The target was a putative toxin-antitoxin system antitoxin component (TIGR02293 family) from Xanthomonadales.

Target sequence: MSAVAVDVSRFLQSNRSTARFRVPATALQFDALLRKGLALSVADAAVATLGIPRERLARLLRVSPSTLERRFKDKADLTGAEADALYRIIGVLGVAQRVLVSDENVRSWMARPQPGLGGRVPLDLIDNAAGTEAVTLLLEQIYHGIVP

Starting binder: LKERLRERLEKDEPDKKQAAKIFKEALNEVDKKEGKSPEEQSNEWTELQNVFYEYLRRLREEEERQ

This is the structural model for those sequences.
Amino acid sequence: MSAVAVDVSRFLQSNRSTARFRVPATALQFDALLRKGLALSVADAAVATLGIPRERLARLLRVSPSTLERRFKDKADLTGAEADALYRIIGVLGVAQRVLVSDENVRSWMARPQPGLGGRVPLDLIDNAAGTEAVTLLLEQIYHGIVP
Amino acid sequence: LKERLRERLEKDEPDKKQAAKIFKEALNEVDKKEGKSPEEQSNEWTELQNVFYEYLRRLREEEERQ
């Protein structure tokens, strides 16, 4: 299991409503997951872990708040680009849980300016792949004792 | 504050969950200080984080030895 998959699994297991979900082991299984869709309970778990409203999660997924709210109203799973973005977000949340231990510390850290990110706030950076990679790298540096 | 955090972790030898709670308490103390710029506050957070993660690495190494 890849390092990314281990951290995604950690996140999913940290919430009762998502603990039964299995992380795809292959690229074809991942493609199938994106086509079938991610359950809205995964989005709610991300909201709960970050301590943010659904509107804020919509910005991280790069969709309008009304679009995301419609997904919840219609009980429609997230597919395609939305699912891909959510998978990226829960991956970094899994890393943060490993490094920072408690969800309270994850929430606090993600919301604070970080000197290792040039004063940027991690929540403002995880709305795209490059920013998410930067946040992930900083968390790994902290974990391994390489402090910026 | 970082010296007090290090001293408490060494004295109490908490498990990782209790250590995370102690770390959060120290962060709350930084948040309550007045007269600090956002940059100064972030630097204090980073110092506390370094102490906390140094301790967590020790715990991880000790658990691997069983």
């Amino acid at each position: 299991m890849s390092a990314v998959a281990v951290d995604v699994s950690r996140f999913l297991q940290s919430n009762r409503s998502t603990a039964r979900f299995r992380v795809p082991a292959t690229a074809l299984q991942f493609d199938a997951l994106l086509r079938k869709g991610l359950a809205l309970s995964v989005a709610d778990a991300a909201v709960a872990t970050l301590g943010i409203p659904r509107e804020r999660l919509a910005r991280l997924l790069r969709v309008s708040p009304s679009t995301l709210e419609r997904r919840f109203k219609d009980k429609a799973d997230l597919t395609g680009a939305e699912a891909d973005a959510l998978y990226r977000i829960i991956g970094v949340l899994g890393v943060a849980q490993r490094v920072l231990v408690s969800d309270e510390n994850v929430r606090s850290w993600m919301a604070r300016p970080q000197p290792g990110l040039g004063g940027r706030v991690p929540l403002d950076l995880i709305d795209n792949a490059a920013g998410t990679e930067a946040v992930t790298l900083l968390l790994e540096q902290i974990y391994h004792g390489i402090v910026p | 504050l970082k010296e007090r955090l290090r001293e408490r972790l060494e004295k109490d030898e908490p498990d990782k969950k209790q250590a995370a709670k102690i770390f959060k308490e120290a962060l709350n103390e930084v948040d309550k200080k007045e007269g600090k710029s956002p940059e100064e506050q972030s630097n204090e957070w980073t110092e506390l984080q370094n102490v906390f993660y140094e301790y967590l690495r020790r715990l991880r190494e000790e658990e691997e030895r069983q």

All structures and binding outcomes were computed rather than measured, with each effect inferred from a modelled complex.

## Mutant 1

F23L+W45V left predicted affinity essentially unchanged from that of the starting binder, the first incumbent (the best design so far). The edits replaced aromatic side chains in binder helices 2 and 3 with smaller aliphatic ones. Neither design settled into a reliable position on the target, so no contacts could be compared, and the incumbent stayed.

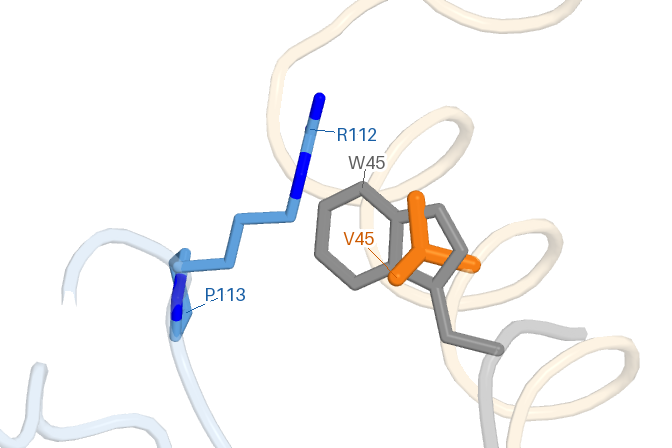
The W45V edit near target R112 and P113, with the old side chain in gray, the new one in orange and target residues in blue. In every panel, a dashed line is a polar contact in that particular model; the text counts only contacts that most of the models share.

## Mutant 2

With F23Y, computed binding was about the same. Adding a hydroxyl to this helix 2 ring left the binding mode unresolved, and the edit was not kept.

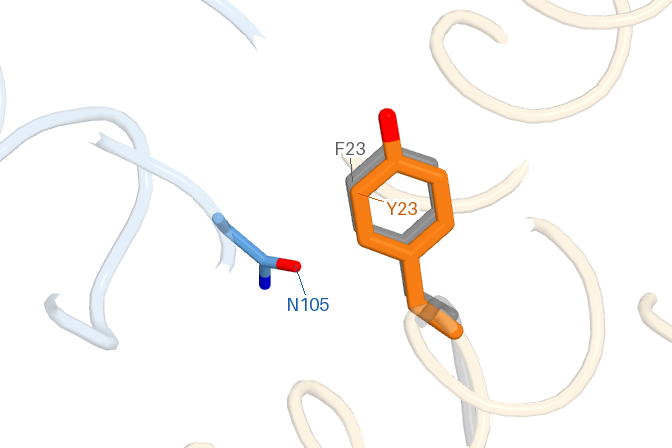
The F23Y edit beside target N105.

## Mutant 3

S42A+R57K was predicted to bind about as well as the incumbent. In helix 3, one edit removed a hydroxyl and the other exchanged one positive side chain for another. No dependable complex emerged, and both were dropped.

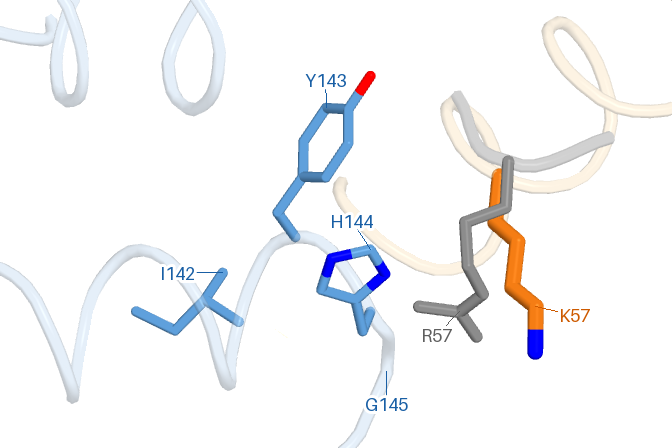
The R57K edit with target I142, Y143, H144 and G145.

## Mutant 4

Predicted affinity was lower for L56R+R57M. The pair effectively moved a positive charge one position earlier in helix 3, into a formerly hydrophobic site. With both designs uncertainly placed, contacts could not explain the decline, and the starting binder remained the incumbent.

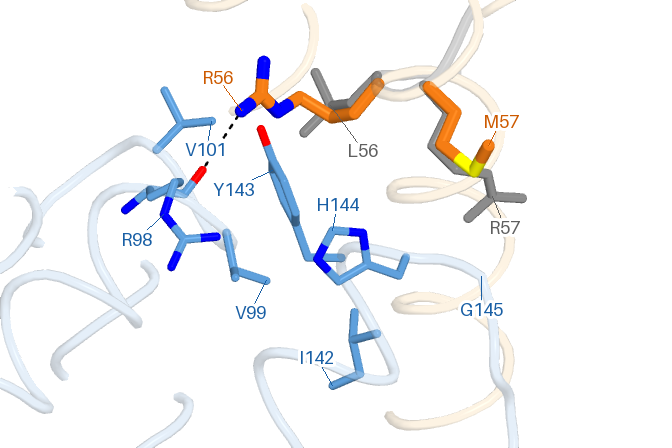
The L56R and R57M edits with target R98, V99, V101 and I142 to G145.

## Mutant 5

Computed binding went up with K24E+S42N, which became the incumbent. A well-defined complex appeared for the first time. Binder E24, in helix 2, hydrogen-bonded to target S102 and lay against target E104, while binder N42, in helix 3, grazed target P113. A carboxylate is a good acceptor for a serine hydroxyl, so the new bond may have helped locate helix 2, although the two edits were not tested separately.

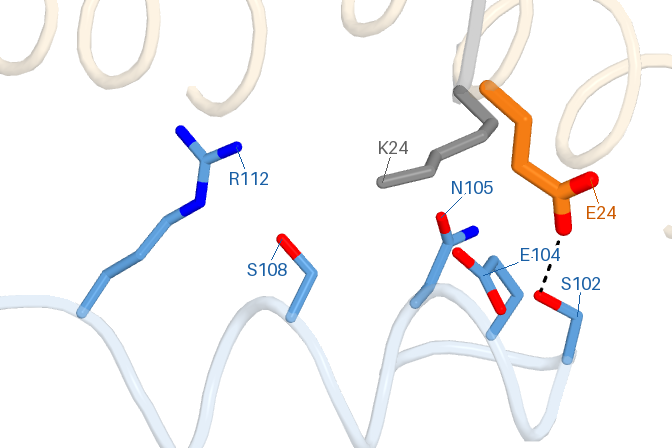
The K24E edit with target S102, E104, N105, S108 and R112.

## Mutant 6

P38E+W45H+Q49F+Y53F was predicted to bind better, and all four helix 3 edits were carried forward. Binder Q49 had only brushed target W109, R112 and Q114, whereas F49 packed against target L100 and W109. Binder F53 kept the tyrosine's contacts with target L100 and I142 but gave up its hydrogen bond to W109. Binder H45 lay against target R112, as the tryptophan had, and added hydrogen bonds to S108 and R112. Position 38 made no lasting contact in either form.

The binder's unedited F52 also came to rest on target V101. Fuller coverage of this hydrophobic surface was a plausible source of the gain, but no single edit could be credited.

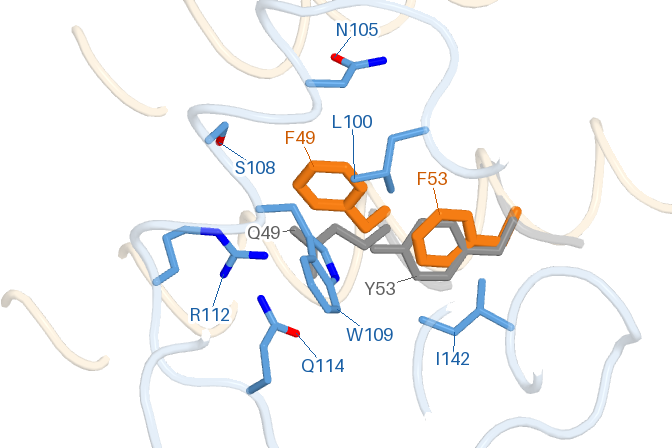
The Q49F and Y53F edits among target residues including L100, W109 and I142.

## Mutant 7

F53Y+R60F sent computed binding sharply down and was rejected. The complex was no longer reliably defined. In the incumbent, binder F53 had packed on target L100 and I142, and binder R60 had lain against target Y143 and hydrogen-bonded to its backbone. Phenylalanine cannot donate that bond. Because tyrosine at 53 had been compatible with a defined complex in mutant 5, losing the arginine seemed the likelier cause.

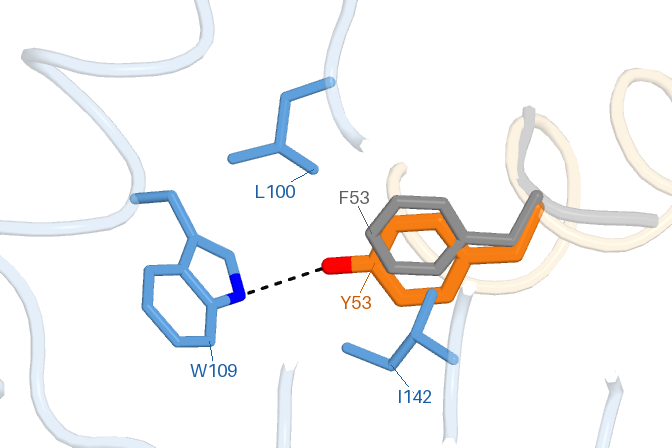
The F53Y edit with target L100, W109 and I142.

## Mutant 8

Predicted affinity was higher with H45A alone, and this mutant became the incumbent. Binder A45 still packed against target R112, although the histidine's hydrogen bonds to S108 and R112 were gone. Those bonds were evidently dispensable in the model. A methyl group may have fitted more easily beside the long arginine side chain, and alanine's strong helix preference may also have contributed.

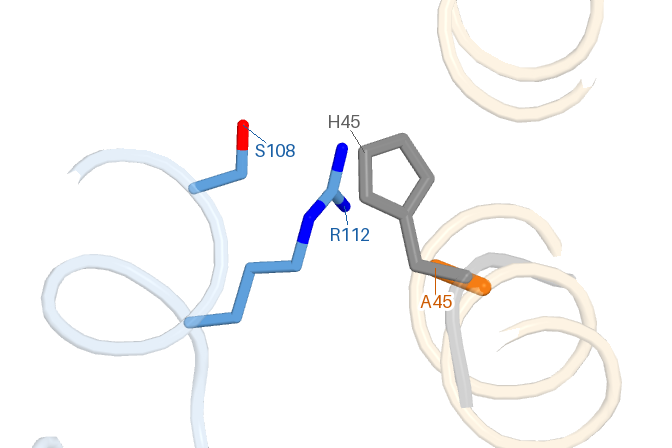
The H45A edit beside target S108 and R112.

## Mutant 9

F23R+R57M was predicted to bind far worse, and the incumbent stood. The mutant had no trustworthy placement on the target. Previously, binder F23 had rested on target N105, while binder R57 had hydrogen-bonded to the backbone of target I142 and packed along Y143 and G145. Methionine offers a long, flexible chain but no donor for a backbone carbonyl. Losing that bond, replacing the ring at 23 with a charge, or both could have accounted for the result.

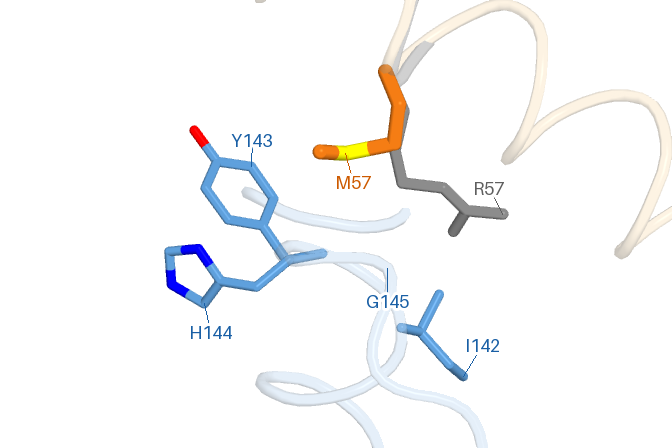
The R57M edit, laid onto the incumbent's pose, with target I142 to G145.

## Mutant 10

Computed binding fell steeply with A20K+A45M+L56I+R57F, and none of these edits was kept. The binding mode again became uncertain. In the incumbent, binder A20 and L56 had both touched target V101, A45 had touched target R112, and R57 had bonded to the target backbone at I142. The mutant lengthened two small interface residues, introduced β-branching at 56 and removed the donor at 57. Any of these might have disturbed the fit.

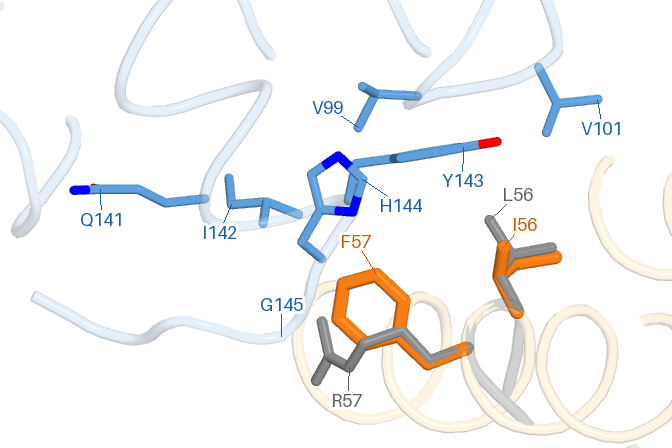
The L56I and R57F edits, laid onto the incumbent's pose, with target V99, V101 and Q141 to G145.

## Mutant 11

For E24K+F49W, predicted affinity was lower, so the incumbent was retained. Binder K24 hydrogen-bonded to target S108 instead of S102, and the glutamate's like-charge approach to target E104 disappeared. Binder W49 kept contact with target S108 and W109 but reached N105 in place of L100. Elsewhere, binder T46 left target P115 and binder F52 left target V101. The larger ring or the changed hydrogen bond may have shifted the binder, costing more in packing than the charge relief returned.

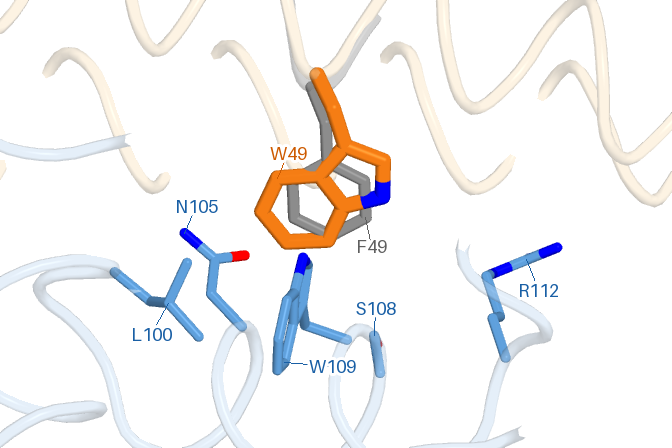
The F49W edit with target L100, N105, S108, W109 and R112.

## Mutant 12

A45F+L56V was predicted to bind much worse and was discarded. Both positions kept their partners, with binder F45 on target R112 and binder V56 on target V101. However, binder F49 lost target L100, and binder E24 no longer held its charge near target E104. Extra bulk at 45 or shorter reach at 56 may have altered how helix 3 sat, although the contacts gave little explanation for so large a drop.

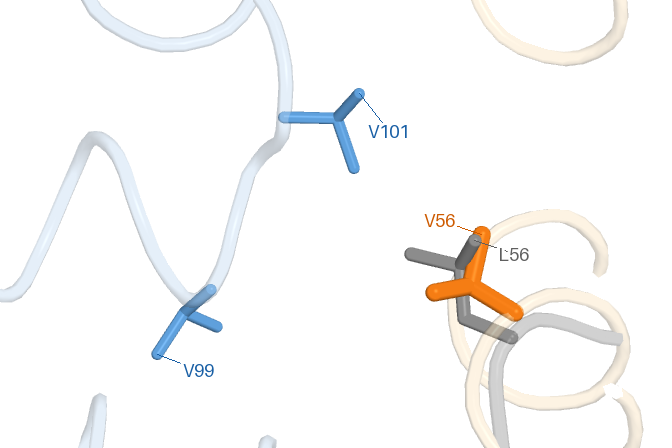
The L56V edit with target V99 and V101.

## Mutant 13

With K16S+F49M, computed binding went down substantially, and the incumbent was unchanged. Position 16, in binder helix 2, only skimmed target V101 as either residue. Binder M49 retained target W109 but lacked the phenylalanine's contacts with L100 and S108, and binder F52 lost target V101. These changes pointed to position 49, where a flexible chain probably covered the surface less well than a flat ring, but K16S could not be excluded.

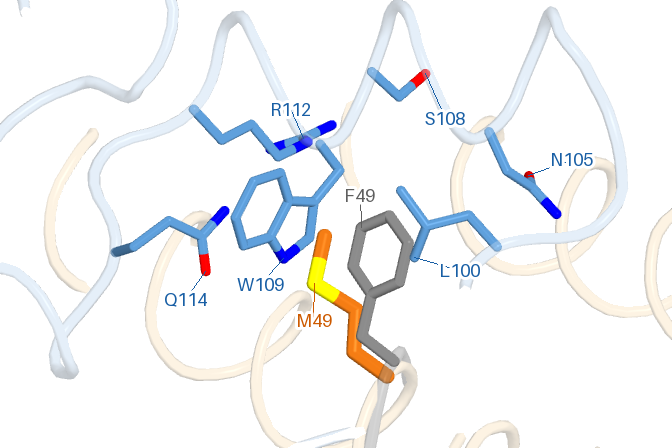
The F49M edit among target residues including L100, S108 and W109.

## Mutant 14

V30A+Q41K gave higher predicted affinity and became the incumbent. Position 30, in binder helix 2, had no persistent target contact before or after, and position 41, in helix 3, remained in marginal contact with target R112. The close approach of binder E24's charge to target E104 disappeared. A small adjustment of the helices may have eased that repulsion, but contacts at the edited sites did not explain the gain.

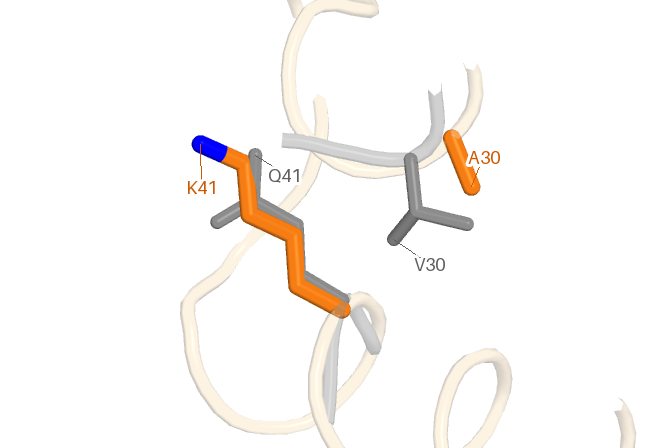
The V30A and Q41K edits, with no target residue near enough to be drawn.

## Mutant 15

Predicted affinity was far lower with N42D+A45H, which was not adopted. Binder D42 turned the asparagine's hydrogen bond with target R112 into a salt bridge and stayed against P113. Binder H45 packed on R112 and added a hydrogen bond to it. The contacts therefore looked favorable and did not account for the loss. Restoring histidine did reverse the gain isolated in mutant 8, and the cost of stripping water from aspartate may have added to the penalty.

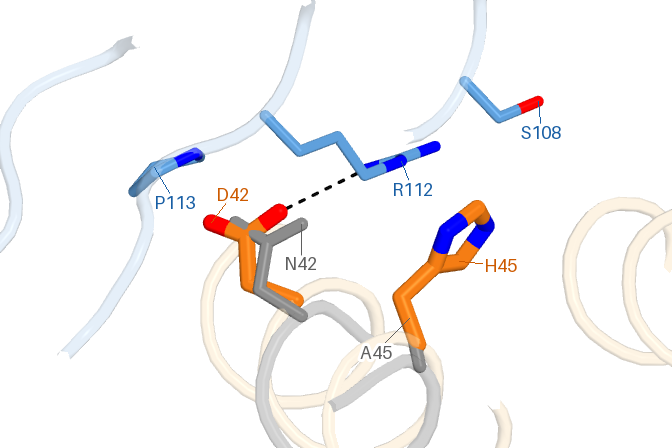
The N42D and A45H edits with target S108, R112 and P113.

## Mutant 16

A20V+F52I was predicted to bind worse, leaving the incumbent in place. Binder V20 still touched target V101, but I52 did not maintain the phenylalanine's contact there. Binder L56 also lost V101, F49 lost target S108, and E24's charge again came close to target E104. The bulkier residue at 20 may have held V101 away from helix 3, or isoleucine may have lacked the reach needed at 52.

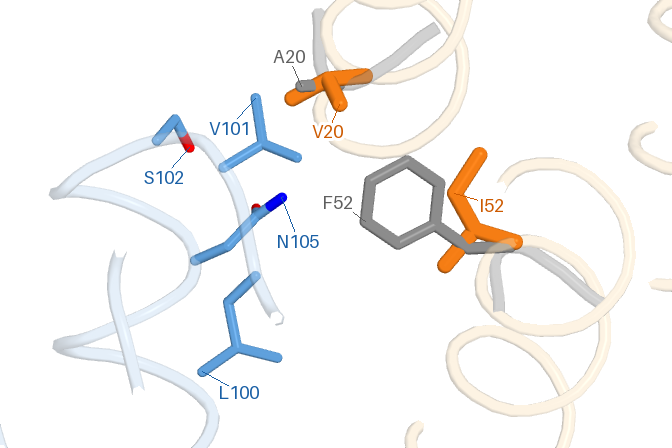
The A20V and F52I edits with target L100, V101, S102 and N105.

## Final design and the target's preferences

The best design was mutant 14, which differed from the start by K24E+V30A+P38E+Q41K+S42N+W45A+Q49F+Y53F. It was predicted to bind far better than the starting binder, with a confidently modelled interface.

Final binder: LKERLRERLEKDEPDKKQAAKIFEEALNEADKKEGKSEEEKNNEATELFNVFFEYLRRLREEEERQ

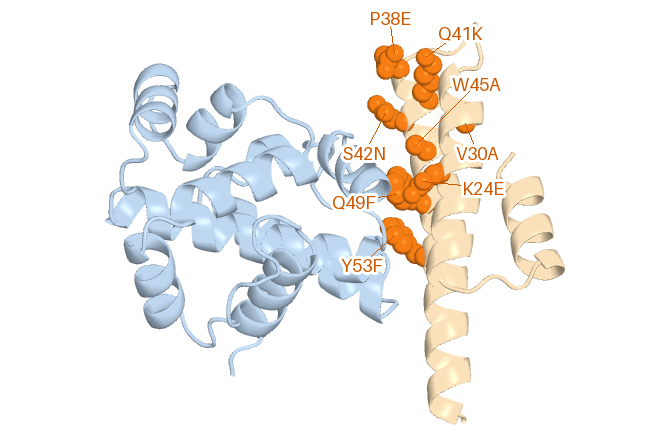
The final complex, with the target in pale blue, the binder in pale orange and side chains that differ from the start as orange spheres.

The predictions favored a hydrophobic center on binder helix 3. F49 covered target L100, S108 and W109, and F53 covered L100 and I142. Binder F52 and L56 joined A20 from helix 2 around target V101, while F23 rested on target N105 and T46 on target P115.

Polar contacts flanked this center. Binder R57 and R60 bonded to the target backbone at I142 and Y143, suggesting a need for long hydrogen-bond donors. Binder E24 bonded to target S102, preferably with its charge clear of E104. Target R112 was met by a salt bridge from binder D31, a hydrogen bond from neutral N42 and the small side chain of A45.

Alanine over histidine at 45 was the only preference isolated by a single edit, and the others were inferred from combinations. On that evidence, the predictions favored avoiding bulk at binder positions 20 and 45, tryptophan or methionine at 49, β-branched residues at 52 and 56, and hydrophobic replacements for the arginines at 57 and 60. Extra polar contacts to target R112 did not reliably raise computed binding.